# Reading side-chain swaps at a nanobody interface

The target is NADPH-dependent 7-cyano-7-deazaguanine reductase from Acinetobacter, or possibly one domain of it: MNEEEQVLKFIDPNNIVVTLKTTNNFETAELTDQRGIVYYLKRVKTKNGIRLENGNTSIHFNSGSGILKIGQGRPIKVIEVKS

The starting binder is a nanobody (VHH): EVQLVESGGGVVQPGGSLRLSCAASGFTFSDYTMSWVRQAPGKGPEWVSAIADIFGDPYYADSVKGRFTISRDNSKNTLYLQMNSLRPEDTALYYCAKDTSSGDDFPIDISSQGTLVTVSS

A model of the two together, with the target as the first chain:
Amino acid sequence: MNEEEQVLKFIDPNNIVVTLKTTNNFETAELTDQRGIVYYLKRVKTKNGIRLENGNTSIHFNSGSGILKIGQGRPIKVIEVKS
Amino acid sequence: EVQLVESGGGVVQPGGSLRLSCAASGFTFSDYTMSWVRQAPGKGPEWVSAIADIFGDPYYADSVKGRFTISRDNSKNTLYLQMNSLRPEDTALYYCAKDTSSGDDFPIDISSQGTLVTVSS
Repeated sequence: MNEEEQVLKFIDPNNIVVTLKTTNNFETAELTDQRGIVYYLKRVKTKNGIRLENGNTSIHFNSGSGILKIGQGRPIKVIEVKS
Repeated sequence: EVQLVESGGGVVQPGGSLRLSCAASGFTFSDYTMSWVRQAPGKGPEWVSAIADIFGDPYYADSVKGRFTISRDNSKNTLYLQMNSLRPEDTALYYCAKDTSSGDDFPIDISSQGTLVTVSS
């Protein structure tokens, strides 16, 4: 398996931008929030899409749409920004 | 035109269980993340749980994780909260909410009465 870097960007209606970086096809990833805080996530089994989580922080996405939860915040809808 | 009607509250002893329901009308229920919010006497509103419109993932506040289970039935426009292992600090007026905003906003339909949960021995 190639260990090439992939970086995805997600935005919500309030212009909150997070980046999700992986080198192992999303088996693990680094999520960087708008303050620059990095969360180290691991992939979990799911029926649809890709879900990564660690504690109270998670992202679950498919086809450019997702749900993001950071820490104690509520889950929010996000959309992938294509480069 | 949006209406949310909560039910299922009551008085239980610590360790007890209750199941709350929320009947929704006036909007396309399946298009929205839905939340449970509670307000204890003398305190501000506290987000408890949400269930996403896509994927159907449930989410919980740390204070209820492992004890509460959120679910939805889109065919009945109904949101549920199964509350187990109830504690006195769970005593509050419980509301459901259509989650139409992201981040820090917390819209609650004040026209609804909520459903009261009291946990005391």

The site on the target spans strands bearing Arg51, His60, Ile67 and Lys77, and loops bearing Asn56, Arg74 and Pro75. Numbering is sequential along each chain and follows no antibody scheme. Every swap is made in the binder, on the running best, which is initially the starting design. All structures and outcomes here are computed predictions about the interface, not measurements.

## Trial 1

Binder Phe55 rests against target His60, Phe61, Asn62 and Ile67, while binder Asp99 forms a salt bridge with target Arg74. What do Phe55His and Asp99Trp do together?

The variant is expected to be a much weaker binder, and it cannot be placed reliably on the target. A more polar ring and a lost charge pair may both contribute.

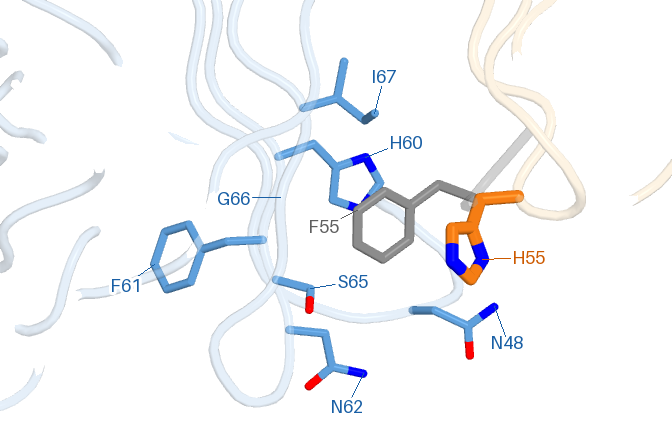
Phe55His overlaid on the earlier pose near target His60 and Ile67, with the old side chain gray, the new one orange and target residues blue. Dashes in these pictures mark polar contacts in a single prediction; only those that persist from model to model count as bonds in the text.

## Trial 2

Binder Asp57 pairs with target Arg51 and hydrogen-bonds to target His60. What happens when Asp57Asn accompanies Asp99Trp, which replaces the partner of target Arg74?

This pair is computed to be strongly unfavorable. No dependable pose emerges, plausibly because both swaps remove negative charges that face arginines.

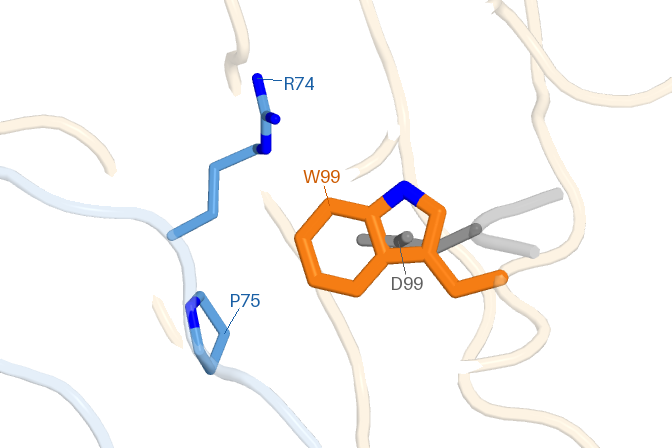
Asp99Trp beside target Arg74 and Pro75.

## Trial 3

Binder Thr33 and Ser101 make no lasting contacts, and Phe106 lies against target Arg74. How do Thr33Val, Ser101Gly and Phe106Val fare?

The design is expected to be a stronger binder and becomes the running best. Val33 and the unchanged Asp53 now pack against target Lys77, Gly101 grazes the target, and Val106 has no steady contact. Valine may suit the lysine's hydrocarbon stem, though no swap can be credited alone.

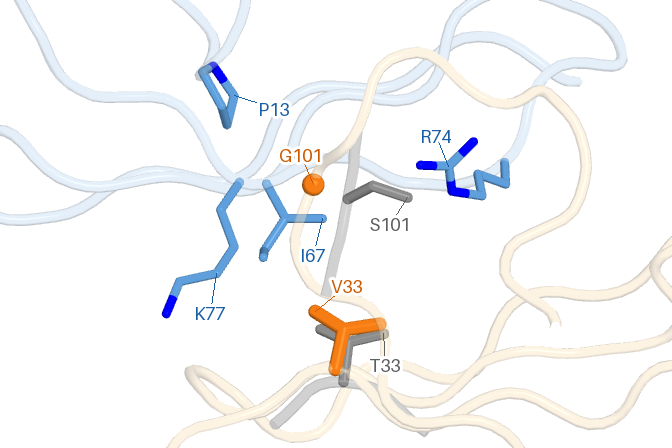
Ser101Gly and Thr33Val with target Pro13, Arg74 and Lys77.

## Trial 4

Binder Ile54 covers target Ser65, Gly66 and Ile67, while Gly101 skims target Pro13, Asn14 and Arg74. What follows from Ile54Glu and Gly101Asp?

A much weaker binder is expected, with no trustworthy placement. Burying a charge beside target Ile67 could be costly, and aspartate may crowd the space that glycine leaves open.

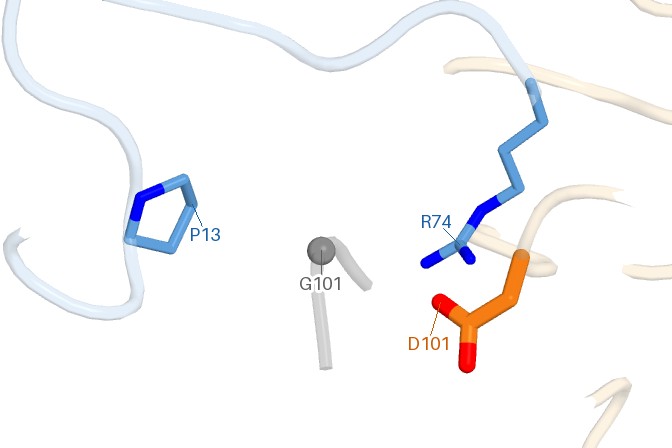
Gly101Asp overlaid on the earlier pose near target Pro13 and Arg74.

## Trial 5

Binder Val33 and Asp53 both lean on target Lys77, and the aspartate also forms a salt bridge with it. What is the effect of Val33Thr with Asp53Ala?

The change is computed to be unfavorable. Neither new residue holds a steady contact, so the lost packing and charge pairing around the lysine probably account for it.

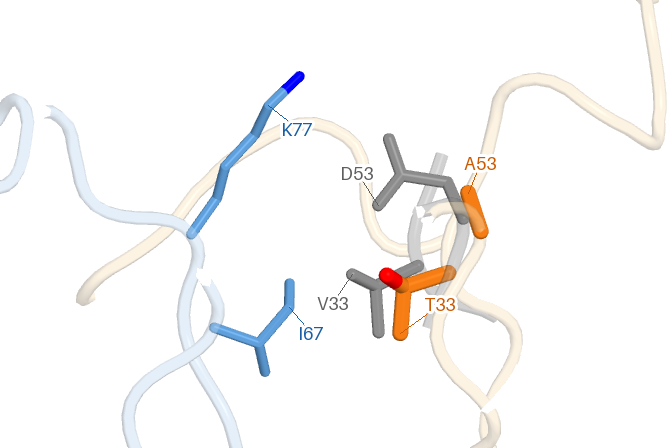
Asp53Ala and Val33Thr near target Ile67 and Lys77.

## Trial 6

Binder Ala52 and Ile54 touch target Ile67, Asp53 pairs with target Lys77, and Ser102 brushes target Asn14 and Arg74. Where do Ala52Met, Asp53Gln, Ile54Gln and Ser102Leu lead?

They are computed to be highly unfavorable, leaving the pose uncertain. Trading both an acid and a hydrophobic side chain for glutamine is one possible cause.

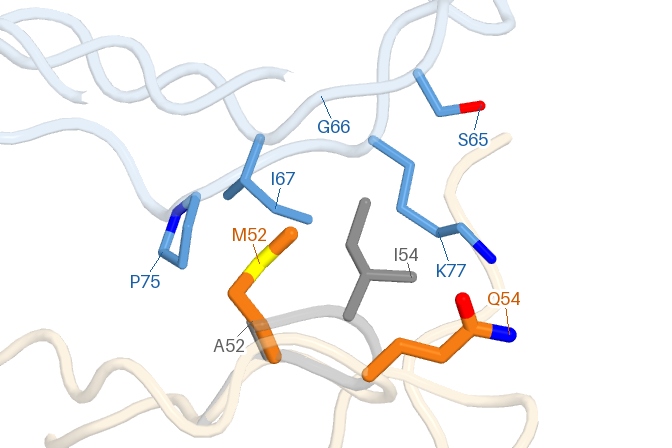
Ile54Gln and Ala52Met overlaid on the earlier pose near target Gly66, Ile67 and Lys77.

## Trial 7

Binder Ala52 touches only target Ile67, and Asp105 makes a backbone hydrogen bond with target Arg74. How does the design respond to Ala52Phe and Asp105Glu?

A stronger binder is expected, and both swaps enter the running best. Phe52 spreads across target Ile67, Pro75, Ile76 and Lys77, while Glu105 keeps the backbone bond. Binder Gly101 gains a backbone-to-backbone hydrogen bond with target Lys77, although binder Val33, Trp47 and Ala50 lose some packing. The ring likely fills space that alanine leaves empty, but it is not tested alone.

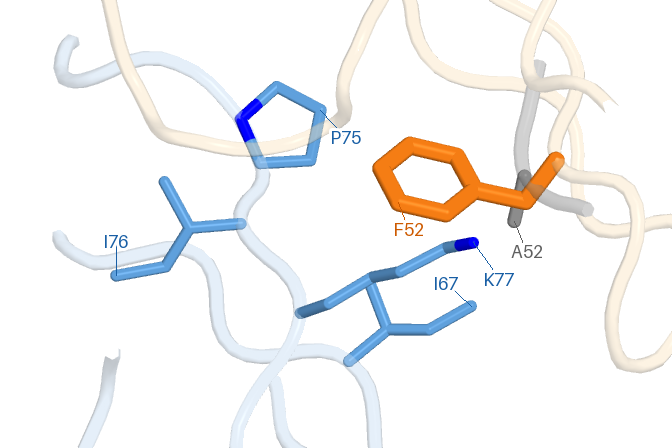
Ala52Phe among target Ile67, Pro75, Ile76 and Lys77.

## Trial 8

Binder Asp53 and Asp57 pair with target Lys77 and Arg51, Phe55 covers the patch around target His60, and Ser102 grazes target Asn14 and Ile76. What comes of Asp53Asn, Phe55Val, Asp57Arg and Ser102Phe?

The result is expected to be a far weaker binder and has no reliable pose. Arg57 may repel target Arg51, compounding the loss of the salt bridges and the ring at 55.

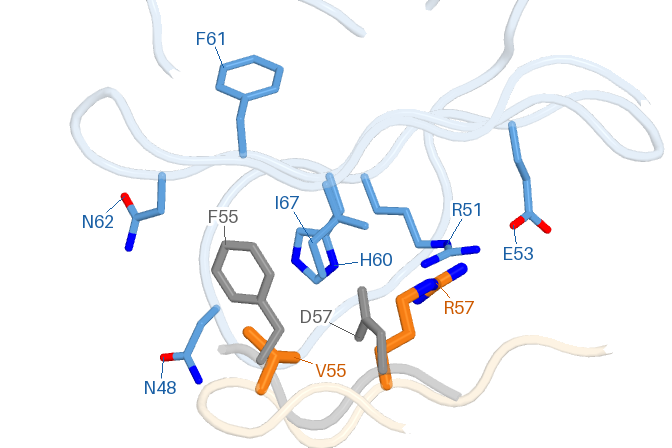
Phe55Val and Asp57Arg overlaid on the earlier pose near target Arg51, His60 and Ile67.

## Trial 9

Binder Ile54, Phe55, Asp57 and Tyr59 all touch target Ile67, and the latter two also bond with target Arg51. What do Ile54Phe, Phe55Tyr, Asp57Asn and Tyr59Phe produce?

The set is computed to be strongly unfavorable, with no clear placement. Although the swaps look conservative, they remove both the charge and the hydroxyl that engage target Arg51, and the added bulk may fit poorly.

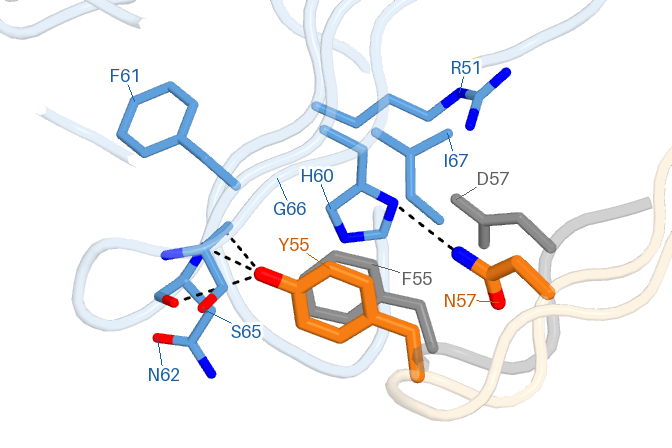
Phe55Tyr and Asp57Asn with target Arg51, His60 and Ile67.

## Trial 10

Binder Asp53 pairs with target Lys77, Phe55 lies by target His60, and Tyr59 spans target Ile67, Lys69 and Pro75. What about Asp53Gln, Phe55Ile and Tyr59Asp?

This variant is expected to be a much weaker binder. Its pose is unresolved, perhaps because broad aromatic surfaces disappear along with a salt bridge.

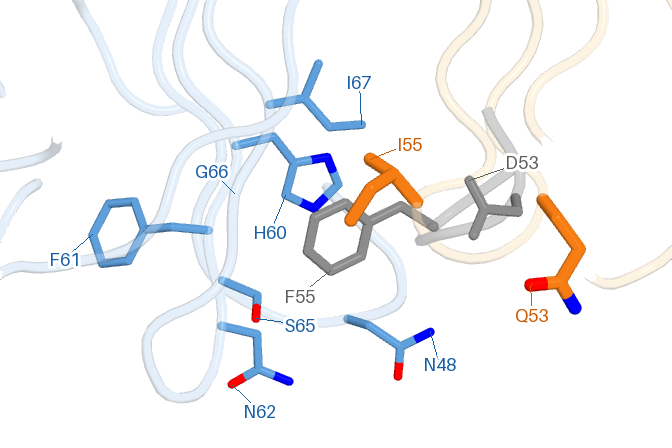
Phe55Ile and Asp53Gln overlaid on the earlier pose near target His60, Asn62 and Ile67.

## Trial 11

Binder Asp53 pairs with target Lys77, Ile54 touches target Gly66 and Ile67, and Asp104 and Glu105 make backbone hydrogen bonds with target Arg74. How do Asp53Val, Ile54Leu, Asp104Tyr and Glu105Tyr play out?

Predicted binding is about the same, so the running best stays. The salt bridge and both backbone bonds vanish, but Leu54 also reaches target Ser65, Tyr104 meets target Ile16, and binder Thr100 gains a backbone hydrogen bond with target Lys77. Gains seem to offset losses, suggesting that Asp53 is replaceable in some settings.

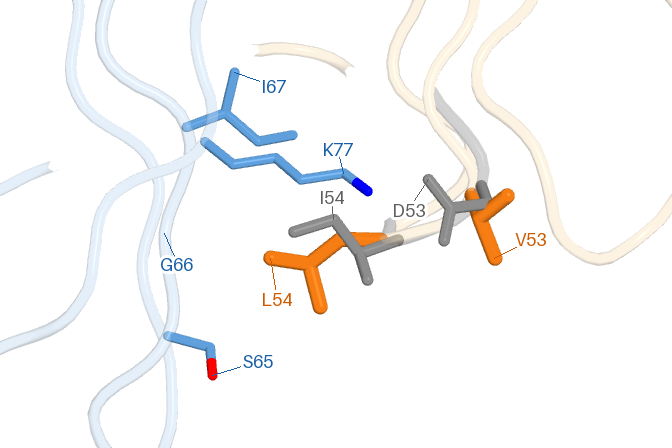
Ile54Leu and Asp53Val near target Ser65, Ile67 and Lys77.

## Trial 12

Binder Asp53 pairs with target Lys77, which Thr100 brushes, while Asp99 and Asp104 bond with target Arg74. What results from Asp53Asn, Asp99Glu, Thr100Phe and Asp104Tyr?

Together they are computed to be very unfavorable. Asn53 still hydrogen-bonds to target Lys77, but Glu99 and Phe100 find no steady partner, Tyr104 only grazes target Arg74, and binder Gly101 loses its backbone bond. The loop probably shifts, so keeping the charge at 99 does not preserve its salt bridge.

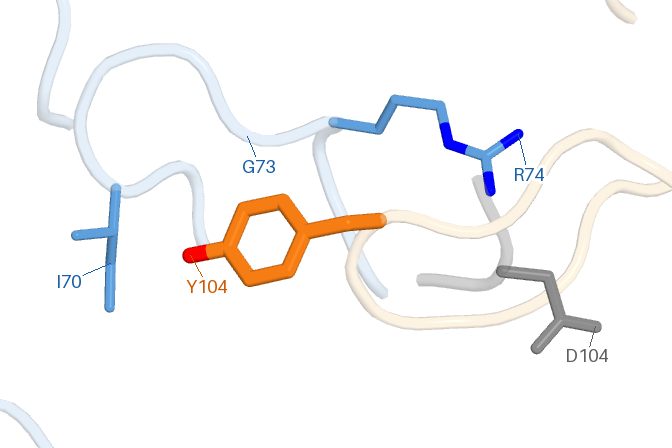
Asp104Tyr near target Gly73 and Arg74, with the old binder overlaid on the new pose.

## Trial 13

Binder Phe52 and Tyr59 both press on target Ile67 and Pro75, while Val106 and Pro107 skim target Arg74. What happens with Phe52Tyr, Tyr59Leu, Val106Gln and Pro107Asp?

A far weaker binder is expected, and no convincing pose is found. A buried hydroxyl at 52, the missing ring at 59 or a loop loosened by losing proline could each contribute.

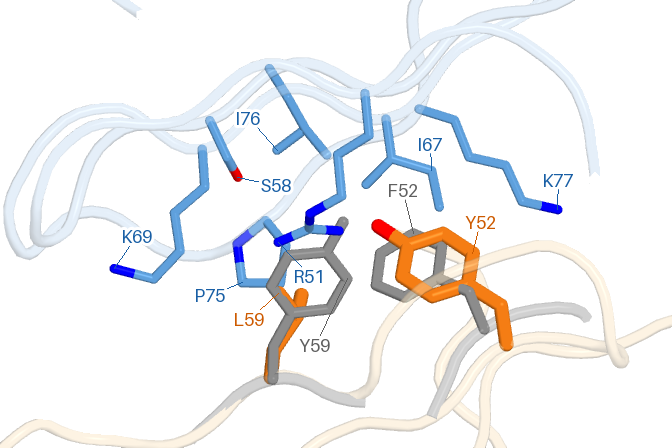
Phe52Tyr and Tyr59Leu overlaid on the earlier pose near target Arg51, Ile67 and Pro75.

## Trial 14

Binder Ile54 sits on target Gly66 and Ile67, and Asp104 has a backbone hydrogen bond with target Arg74. What do Ile54Leu and Asp104Tyr do by themselves?

The pair is computed to be unfavorable. Leu54 adds target Ser65, Tyr104 trades the backbone bond for packing against target Ile16 and Ile76, and binder Gly103 picks up a backbone bond with target Arg74. Binder Asp57 loses its packing against target His60, but these mixed changes do not clearly explain the decline.

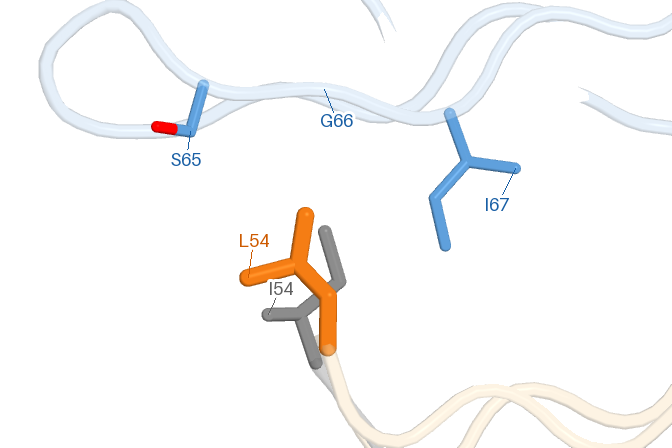
Ile54Leu beside target Ser65, Gly66 and Ile67.

## Trial 15

Binder Asp53 and Gly101 both bond with target Lys77, Ile54 touches target Gly66 and Ile67, and Pro107 brushes target Arg74. How do Asp53Ser, Ile54Leu, Gly101Val and Pro107Ala fare?

The design is expected to be a much weaker binder and lacks a dependable pose. Besides the lost salt bridge, branched valine may block the close backbone approach that glycine allows.

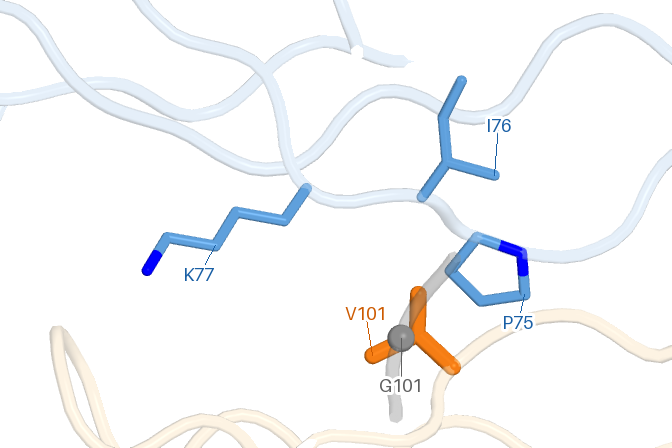
Gly101Val near target Pro75, Ile76 and Lys77.

## Trial 16

Binder Phe52 and Phe55 flank target Ile67, and Asp104 makes its backbone bond with target Arg74. What is the effect of Phe52Glu, Phe55Pro and Asp104Arg?

This combination is computed to be strongly unfavorable. Glu52 bonds with target Arg51 and His60, but Pro55 and Arg104 hardly reach the target, and binder Ile54 and Asp57 come away from target Ile67. The new salt bridge apparently cannot repay so much lost packing.

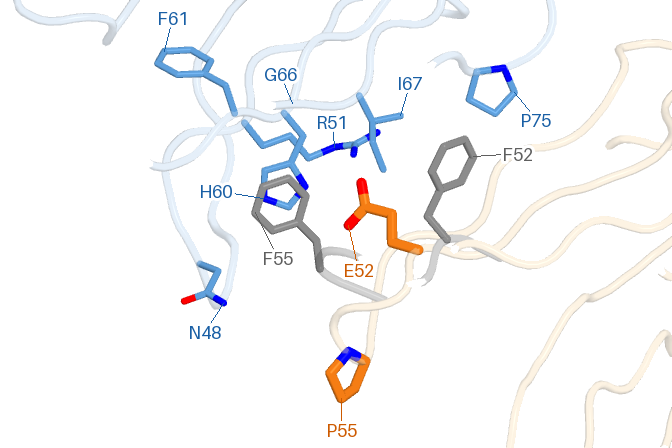
Phe52Glu and Phe55Pro with target Arg51, His60 and Ile67.

## Trial 17

Binder Ile54 touches target Gly66 and Ile67, Thr100 and Gly103 graze target Lys77 and Ile76 respectively, and Asp104 bonds with target Arg74. Where do Ile54Leu, Thr100Ser, Gly103Thr and Asp104Tyr lead?

The variant is expected to be a stronger binder and becomes the running best. Leu54 adds target Ser65, Ser100 makes a backbone hydrogen bond with target Lys77, and Thr103 brushes target Arg74 and Ile76. Tyr104 lies on target Ile76 and hydrogen-bonds to target Asp12. Only Thr100Ser and Gly103Thr separate this design from trial 14, so together they make the difference, perhaps by reshaping the loop that presents the tyrosine.

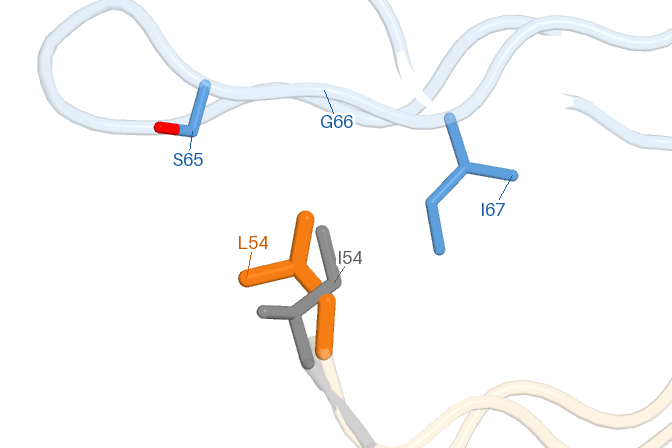
Ile54Leu with target Ser65, Gly66 and Ile67.

## What this target wants from a binder

The overall best design comes from trial 17: EVQLVESGGGVVQPGGSLRLSCAASGFTFSDYVMSWVRQAPGKGPEWVSAIFDLFGDPYYADSVKGRFTISRDNSKNTLYLQMNSLRPEDTALYYCAKDSGSTYEVPIDISSQGTLVTVSS

It carries Thr33Val, Ala52Phe, Ile54Leu, Thr100Ser, Ser101Gly, Gly103Thr, Asp104Tyr, Asp105Glu and Phe106Val. Its interface is confidently modelled, and it is expected to be a much stronger binder than the starting design.

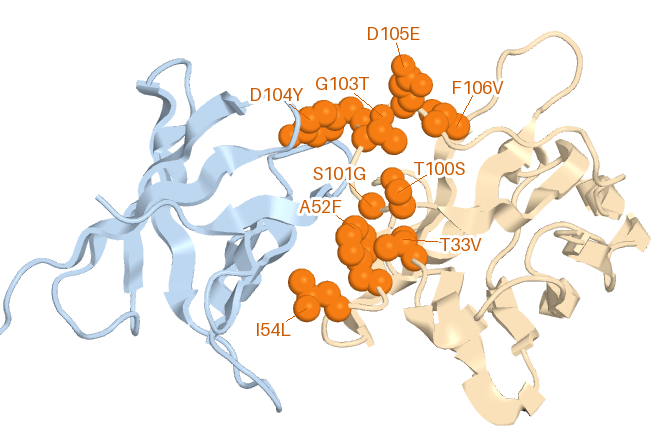
The whole final complex, with the target pale blue, the binder pale orange and side chains that differ from the start as orange spheres.

The predictions favor a hydrophobic cluster around target Ile67 and Pro75, built from binder Phe52, Phe55, Tyr59 and leucine or isoleucine at 54. Around it, they favor short acids facing the target's basic residues: Asp57 for target Arg51, Asp99 for target Arg74 and, less strictly, Asp53 for target Lys77. Binder Trp47, Asp62 and Lys65 also make contacts, but no trial varies them.

In the binder's long loop, the favored pattern is small Ser100 and Gly101 making backbone bonds with target Lys77, with Tyr104 accompanied by Ser100 and Thr103.

The predictions disfavor combinations that strip the cluster's rings or make it more polar, remove the charge at 57, or add bulk at 99 to 101. Because every trial combines swaps, these preferences are firmer for groups of residues than for any single position.